# A nanobody against a Sinirhodobacter HPt domain-containing protein

A helical tryptophan is the most distinctive residue of the site on this target, an HPt domain-containing protein from Sinirhodobacter. Small hydrophobic residues lie beside it, with charged and polar side chains around them. All structures and outcomes here are computational predictions, not laboratory measurements.

Target sequence: MGTVSSIRIEEGVRVDPDRVLRLAARLGRIDAAHLISATRQDLIEQFARIELAVGQGDAGQAAWTAVEVERLADQVGMIGLARVARDLQDCCARDDRPALEAVTARLIRIGERSLSAMGVLAGRRG

Starting nanobody: QVQLVESGGGSVQAGGSLRLSCAASGNIDDNLVIGWFRQGPGKEREGVASILLSKDITYYTDSVKGRFTISQDNAKNTIYLQMNSLKPEDTAMYFCAGMEFDPNSYLDVSKFDYWGRGTQVTVSS

Modelled complex:
């Protein structure tokens, strides 16, 4: 029965447009766009680091990196990504290899979709 | 502005256990990482285990996995290192240290800014 996997897949991409608006209101449109662009580049690097750590069996490094993914995602309102990053941290703490691999795959999938969604929002503003 | 005080060191026969304590005080914020380091005779100081206090995320060097556990008591601002199945190779001065969270470093001696004075652990054959 794949019910649990289906539930996790259906979390989907959630980006908080109010967070993007609040960033623009606080920083100005140009500086907010730069922050969003820098955050997207950082996230791409962190995804690669998580994949490498999990592939090498280094759950400690994966958990450590997932803390940063959560922080970056929260900064720009990527709610779905932040939640998956927390799930990955929990999997690392339990030393559950199959769950860790499944959550890592979901993090990459949700992460790529979140980066694409944020890129569209940034383009509409810029 | 974090002060760290270790206790709990001593002598034990191989196979035994010890629990080290690190009392933390001062400006403790959500980014504080506490680590345990050790330095054996004639050796460089090396990382043992670390914990990000706000999220309870831990990391262990390979040689202690399964034998040592880092933990915390939030109410007392105290970090513990439970050391089981001790070996003579674990003989060292053990230090509690603190740093601000760094996504790229979890046990790098050069990144830790706050240091205790150390507590001696001696494991006899």
């Amino acid at each position: 029965m794949g019910t649990v996997s289906s539930i996790r897949i259906e979390e989907g991409v959630r980006v908080d447009p109010d967070r993007v608006l609040r960033l623009a209101a606080r920083l100005g449109r140009i500086d907010a766009a730069h922050l969003i662009s820098a955050t997207r580049q950082d996230l791409i690097e962190q995804f690669a680091r998580i994949e490498l750590a999990v592939g090498q069996g280094d759950a400690g490094q994966a958990a450590w990196t997932a803390v940063e993914v959560e922080r970056l995602a929260d900064q720009v309102g990527m709610i779905g990504l932040a939640r998956v990053a927390r799930d990955l941290q929990d999997c690392c703490a339990r030393d559950d290899r199959p769950a860790l691999e499944a959550v890592t795959a979901r993090l990459i999938r949700i992460g790529e979709r979140s980066l694409s969604a944020m890129g569209v929002l940034a383009g509409r503003r810029g | 502005q974090v002060q760290l005080v270790e206790s709990g060191g001593g002598s034990v026969q191989a196979g035994g256990s010890l629990r080290l304590s690190c009392a933390a005080s001062g400006n403790i914020d959500d980014n504080l990482v506490i680590g345990w380091f050790r330095q054996g005779p004639g050796k460089e100081r090396e990382g043992v285990a670390s914990i990000l206090l706000s999220k309870d995320i831990t990391y262990y060097t390979d040689s202690v996995k399964g034998r040592f556990t880092i933990s915390q008591d939030n109410a007392k601002n105290t970090i513990y290192l439970q050391m089981n199945s001790l070996k003579p190779e674990d003989t060292a001065m053990y230090f509690c240290a603190g740093m601000e969270f760094d996504p790229n470093s979890y046990l790098d001696v050069s990144k830790f800014d706050y240091w205790g004075r150390g507590t001696q652990v001696t494991v006899s054959s």

Numbering is sequential along each chain, not by an antibody scheme. In the starting model, the target's tryptophan, W64, contacts binder V33 in CDR1 and F101, D102 and Y106 in CDR3. CDR2 covers target G60, A63, V67, E70 and Q89, while CDR3 also reaches target R49, Q61, V67 and E68. Each trial mutates the current lead, meaning the best nanobody so far, and is judged against it.

## The CDR2 salt bridge and the CDR3 loop

Trial 1 tests K55S in CDR2, replacing a lysine that lies against target V67 and forms a salt bridge with target E70. The mutation is predicted to destabilize the complex greatly and is dropped. No reliable bound arrangement emerges, possibly because serine has neither the charge to pair with E70 nor the aliphatic stem to cover V67.

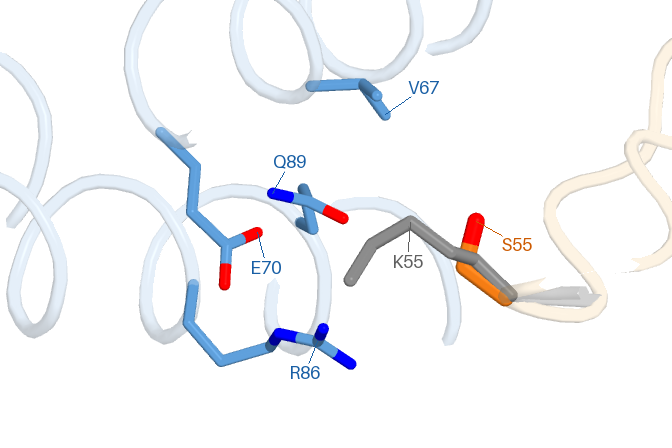
K55S with target V67, E70, R86 and Q89, showing the old side chain in gray, the new one in orange and the target in blue. In every panel, a dashed line is a polar contact in that particular model; the description keeps to bonds found in a majority of the models.

Trial 2 makes S105I at a CDR3 serine that only grazes target W64. Predicted binding is improved, and the variant becomes the current lead. I105 forms a backbone hydrogen bond to W64, and binder Y59 gains packing against the same tryptophan. Since the new bond involves the main chain, the β-branched isoleucine may act by favoring a suitable loop shape.

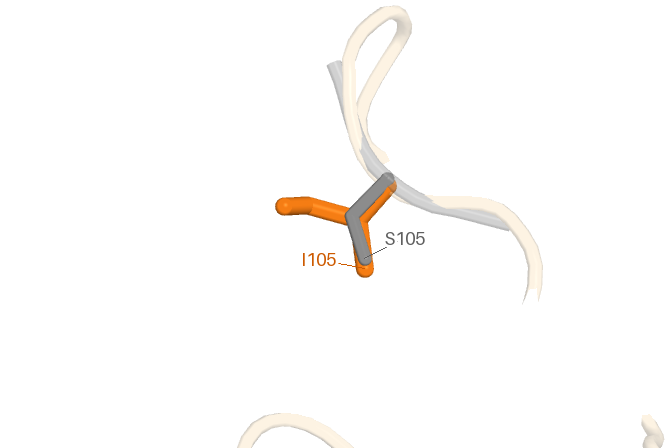
S105I, with no target residue near enough to be drawn.

Trial 3 combines Y59L+P103D+N104G. In the current lead, Y59 rests on target G60, Q61 and W64, P103 contacts target E68, and N104 hydrogen-bonds to target R49. The combination is predicted to be strongly deleterious and is not kept. The variant cannot be placed with confidence. A lost aromatic ring, an acid near E68 and a more flexible loop are all plausible causes, which this trial cannot separate.

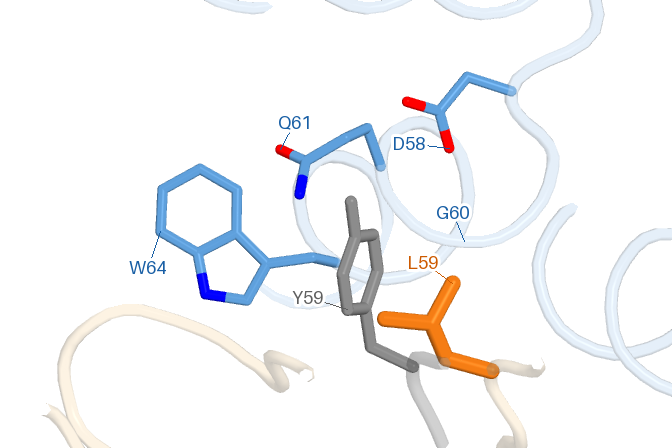
Y59L with target D58, G60, Q61 and W64.

In trial 4, N104Y replaces the asparagine that hydrogen-bonds to target R49. This mutation is predicted to stabilize the complex and joins S105I in the current lead. Y104 lies against R49 and hydrogen-bonds to target E45 and Q46. Tyrosine probably suits this polar patch because its ring offers the arginine a broad surface while its hydroxyl reaches more distant partners.

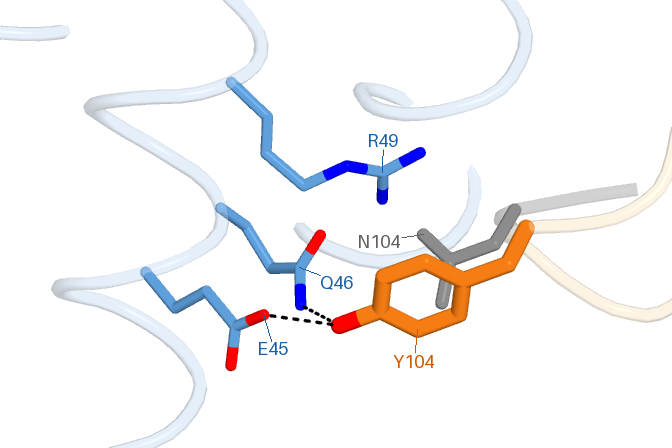
N104Y with target E45, Q46 and R49.

## CDR1 and the surface around target V67

Trial 5 introduces D29P+N31D+I57V. Binder D29 and N31, in CDR1, have no persistent target contact, whereas I57 in CDR2 touches target A63, W64, V67 and Q89. The set is predicted to be beneficial, and all three mutations are carried forward. V57 keeps the same partners and the CDR1 positions still make no lasting contact, so the contacts do not explain the gain. No single mutation can be credited.

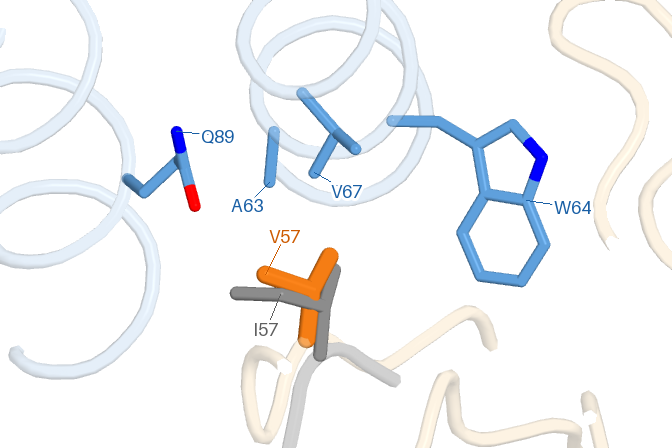
I57V with target A63, W64, V67 and Q89.

Trial 6 applies K55R+F101L+Y104H. Beforehand, K55 engages target V67 and E70, F101 covers target W64 and V67, and Y104 meets target E45, Q46 and R49. Predicted binding is sharply reduced, so the current lead stands. The model finds no dependable pose. Although the substitutions look conservative, a bulkier cation, a missing phenyl ring or a shorter reach at position 104 could each disturb the fit.

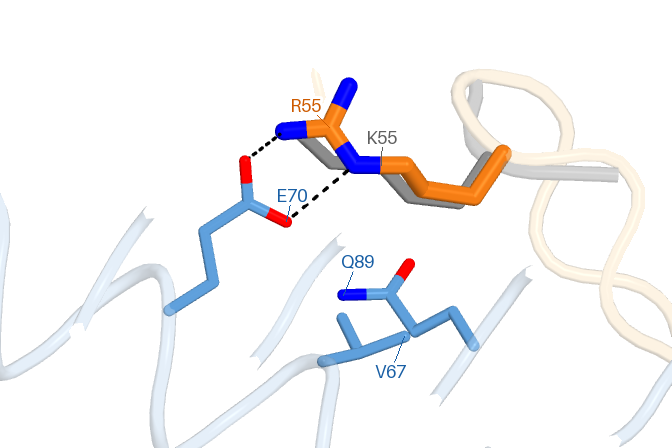
K55R with target V67, E70 and Q89.

Trial 7 examines V57S, at the valine seated against target A63, W64, V67 and Q89. The mutation is predicted to be highly deleterious and is discarded. S57 only brushes W64, V67 and Q89, and the contact with A63 is gone. Serine is probably too small and too polar for this largely hydrophobic patch.

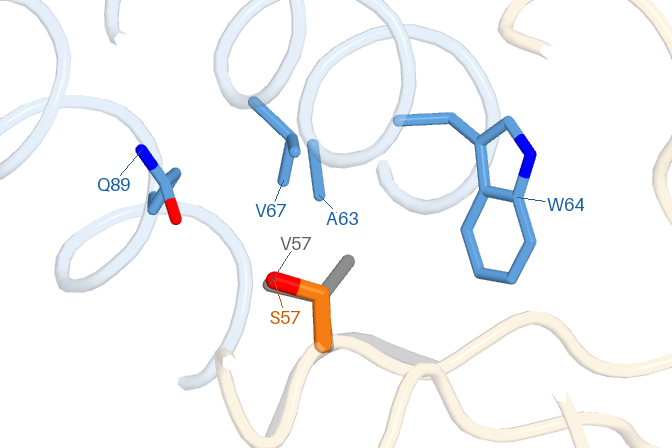
V57S with target A63, W64, V67 and Q89.

Next along CDR2, trial 8 makes T58M at a threonine in marginal contact with target G60 and W64. Predicted binding is essentially unchanged, and the current lead retains threonine. Methionine makes the same faint contacts, which suggests that extra length here adds little to the interface.

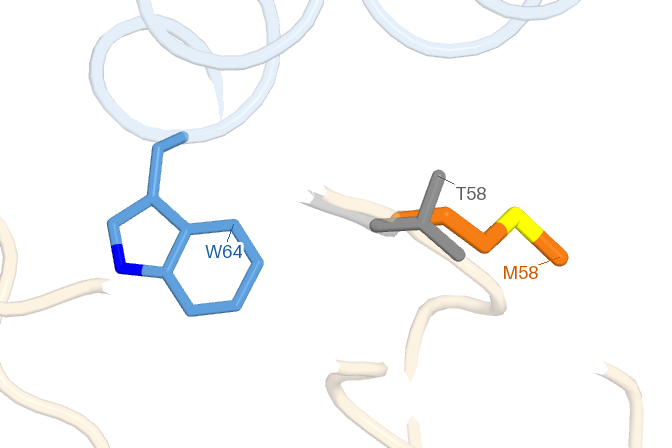
T58M with target W64.

## The polar patch around target R49

Trial 9 tests Y104I, exchanging the tyrosine that hydrogen-bonds to target E45 and Q46 and leans on target R49. The exchange is predicted to destabilize the complex markedly, and tyrosine stays. I104 still touches R49, but its side chain cannot form hydrogen bonds. Binder P103 and Y106 also lose their hydrogen bonds to R49, so the tyrosine may help align the arginine with the rest of the loop.

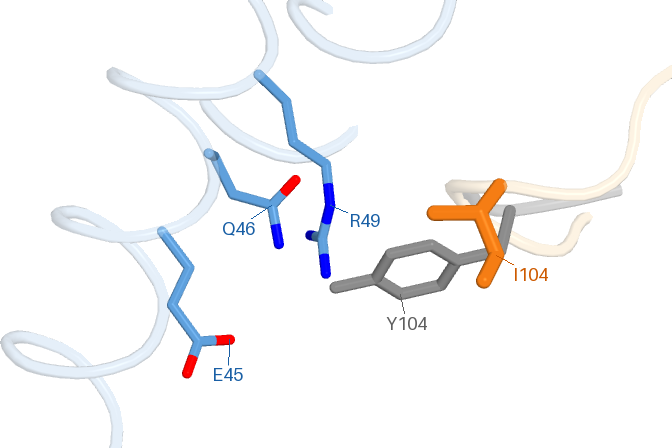
Y104I with target E45, Q46 and R49.

In trial 10, P103S alters a proline that sits against target E68 and makes a backbone hydrogen bond to target R49. Predicted binding is greatly reduced, and the mutation is set aside. S103 has only a glancing contact with E68 and lacks the bond to R49. The proline ring probably supplies packing surface while holding the backbone in position for that bond.

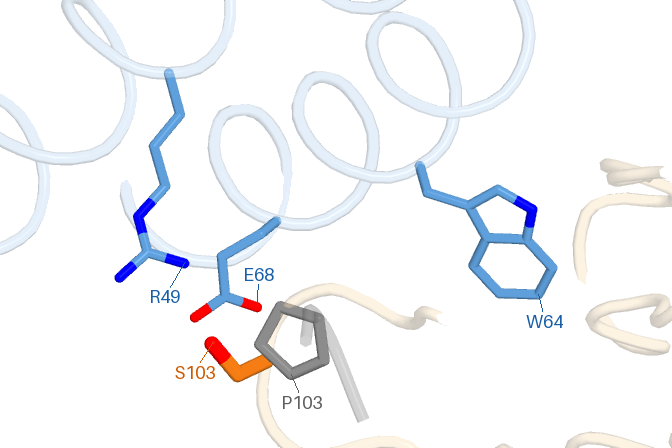
P103S with target R49, W64 and E68.

Trial 11 combines V33N+K55R+Y104W. V33 contacts target W64, K55 contacts target V67 and E70, and Y104 spans target E45, Q46 and R49. Together the mutations are predicted to be strongly deleterious, and none is retained. N33 still touches W64. R55 preserves the packing and salt bridge but comes near the positive charge of target R86, and W104 lies against E45 and R49 without the tyrosine's hydrogen bonds. Charge repulsion, the lost bonds and a polar amide beside W64 may each contribute.

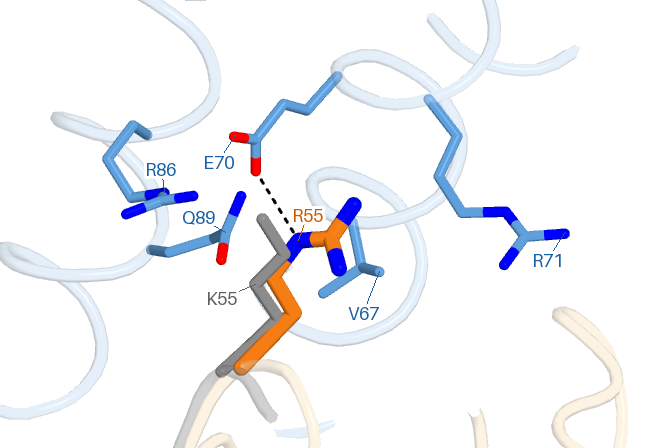
K55R with target V67, E70, R71, R86 and Q89.

## Target W64 and its surroundings

Trial 12 makes F101M at the CDR3 phenylalanine that covers target W64 and V67. This single change is predicted to destabilize the complex severely and is dropped. No convincing bound structure results. Methionine is also hydrophobic, so the flat, rigid shape of the phenyl ring is probably what matters beside the tryptophan.

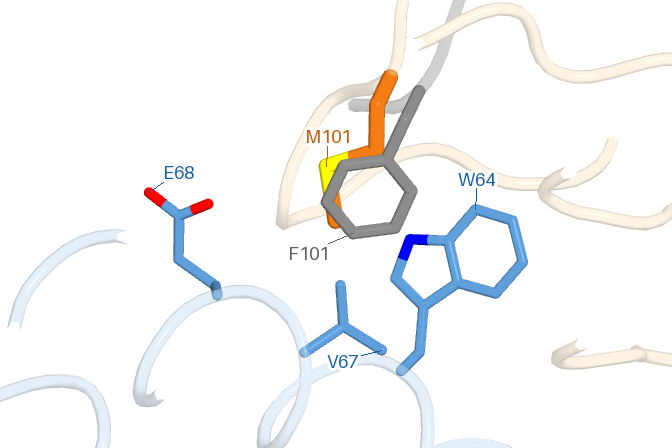
F101M with target W64, V67 and E68.

Trial 13 introduces V57A at the CDR2 contact with target A63, W64, V67 and Q89. Predicted binding is much reduced, and valine remains in the current lead. The alanine variant has no well-defined placement on the target. Taken with V57S, this suggests that lost bulk is enough to weaken the modelled interface, even without added polarity.

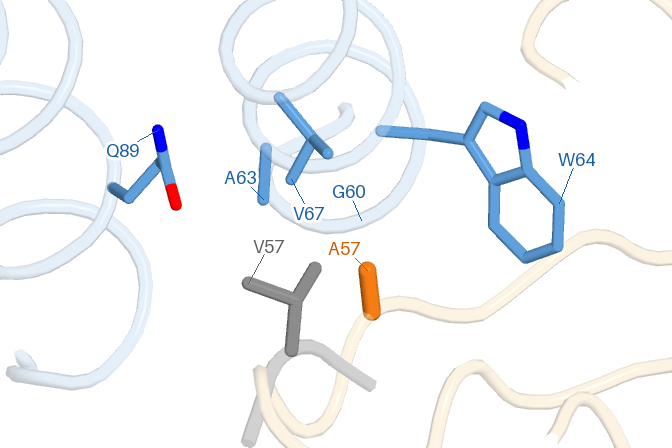
V57A with target G60, A63, W64, V67 and Q89.

Trial 14 tests D102N, at an aspartate that makes a backbone hydrogen bond to target W64. The mutation is predicted to be neutral and is not adopted. N102 keeps the same bond, consistent with a main-chain interaction that depends little on the side chain's charge.

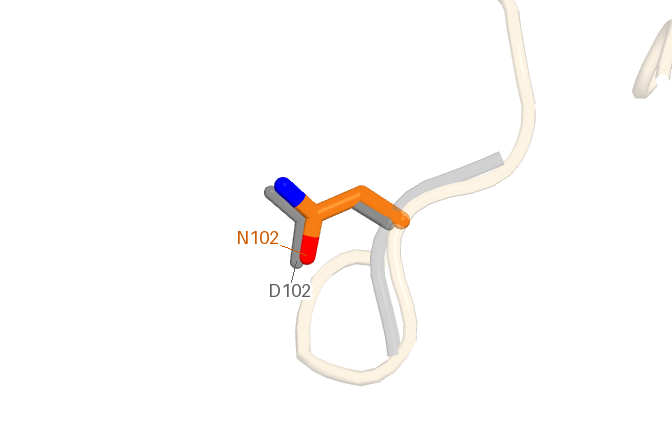
D102N, with no target residue within drawing distance.

Trial 15 changes all three CDRs with V33M+V57K+P103I. V33 touches target W64, V57 meets target A63, W64, V67 and Q89, and P103 engages target R49 and E68. The set is predicted to be highly deleterious, leaving the current lead in place. With no trustworthy pose, the cause is uncertain. Candidates include crowding at W64, a charge on a hydrophobic patch and the loss of proline's backbone restraint.

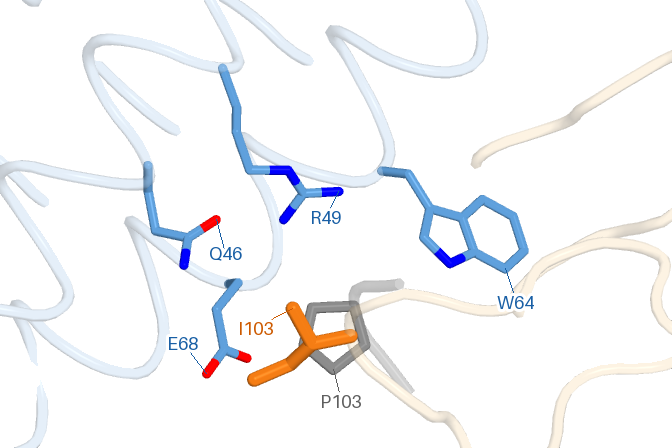
P103I, with the variant laid onto the earlier design's pose, beside target Q46, R49, W64 and E68.

Trial 16 applies S50I+I51V+Y104R. Binder S50 and I51, in CDR2, only skim target W64, while Y104 bonds to target E45 and Q46 and rests on target R49. Predicted binding is substantially reduced, and the variant is rejected. I50 now presses against W64, V51 remains peripheral, and R104 contacts R49, bringing two positive charges together.

The pose also shifts. Binder Y59 and F101 gain contacts with target A63 and E68, respectively, and binder P103 gains a backbone hydrogen bond to target Q61. However, binder L52 and K55 no longer pack against target V67, nor binder V57 against A63. Repulsion and lost hydrogen bonds at position 104 are plausible causes, although added bulk at position 50 could also displace the nanobody.

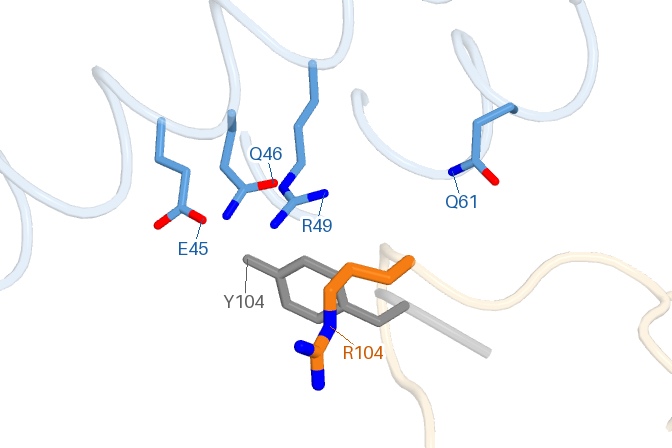
Y104R with target E45, Q46, R49 and Q61.

## The interface as a whole

The best design is the one from trial 5, which carries D29P+N31D+I57V+N104Y+S105I. Its predicted binding is greatly improved over that of the starting nanobody, and its interface is modelled with confidence.

Final sequence: QVQLVESGGGSVQAGGSLRLSCAASGNIPDDLVIGWFRQGPGKEREGVASILLSKDVTYYTDSVKGRFTISQDNAKNTIYLQMNSLKPEDTAMYFCAGMEFDPYIYLDVSKFDYWGRGTQVTVSS

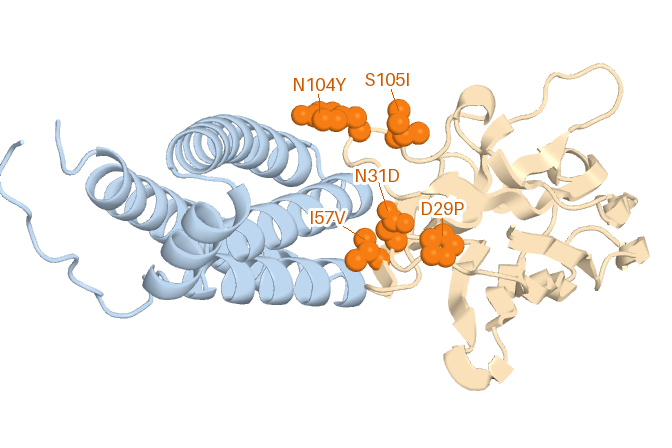
The final complex, with the target in pale blue, the binder in pale orange and side chains that differ from the start as orange spheres.

The predictions favor a binder that surrounds target W64 and V67 with well-fitted hydrophobic and aromatic side chains, here V33, L52, V57, Y59, F101 and Y106. Binder position 101 does better with phenylalanine than methionine, and position 57 calls for a branched aliphatic residue such as valine or isoleucine. The other members of this group are not varied alone. Binder positions 102 and 105 add backbone hydrogen bonds to W64, with aspartate or asparagine serving at 102 and isoleucine preferred to serine at 105.

Around this core, the predictions favor binder K55 opposite target E70, proline at 103 against target R49 and E68, and tyrosine at 104, which combines packing against R49 with hydrogen bonds to target E45 and Q46. They argue against shrinking position 57 below valine, placing serine at 55 or 103, and giving up the tyrosine's hydrogen bonds. Binder arginines near target R49 or R86 also look unfavorable, although that evidence comes only from combined mutations.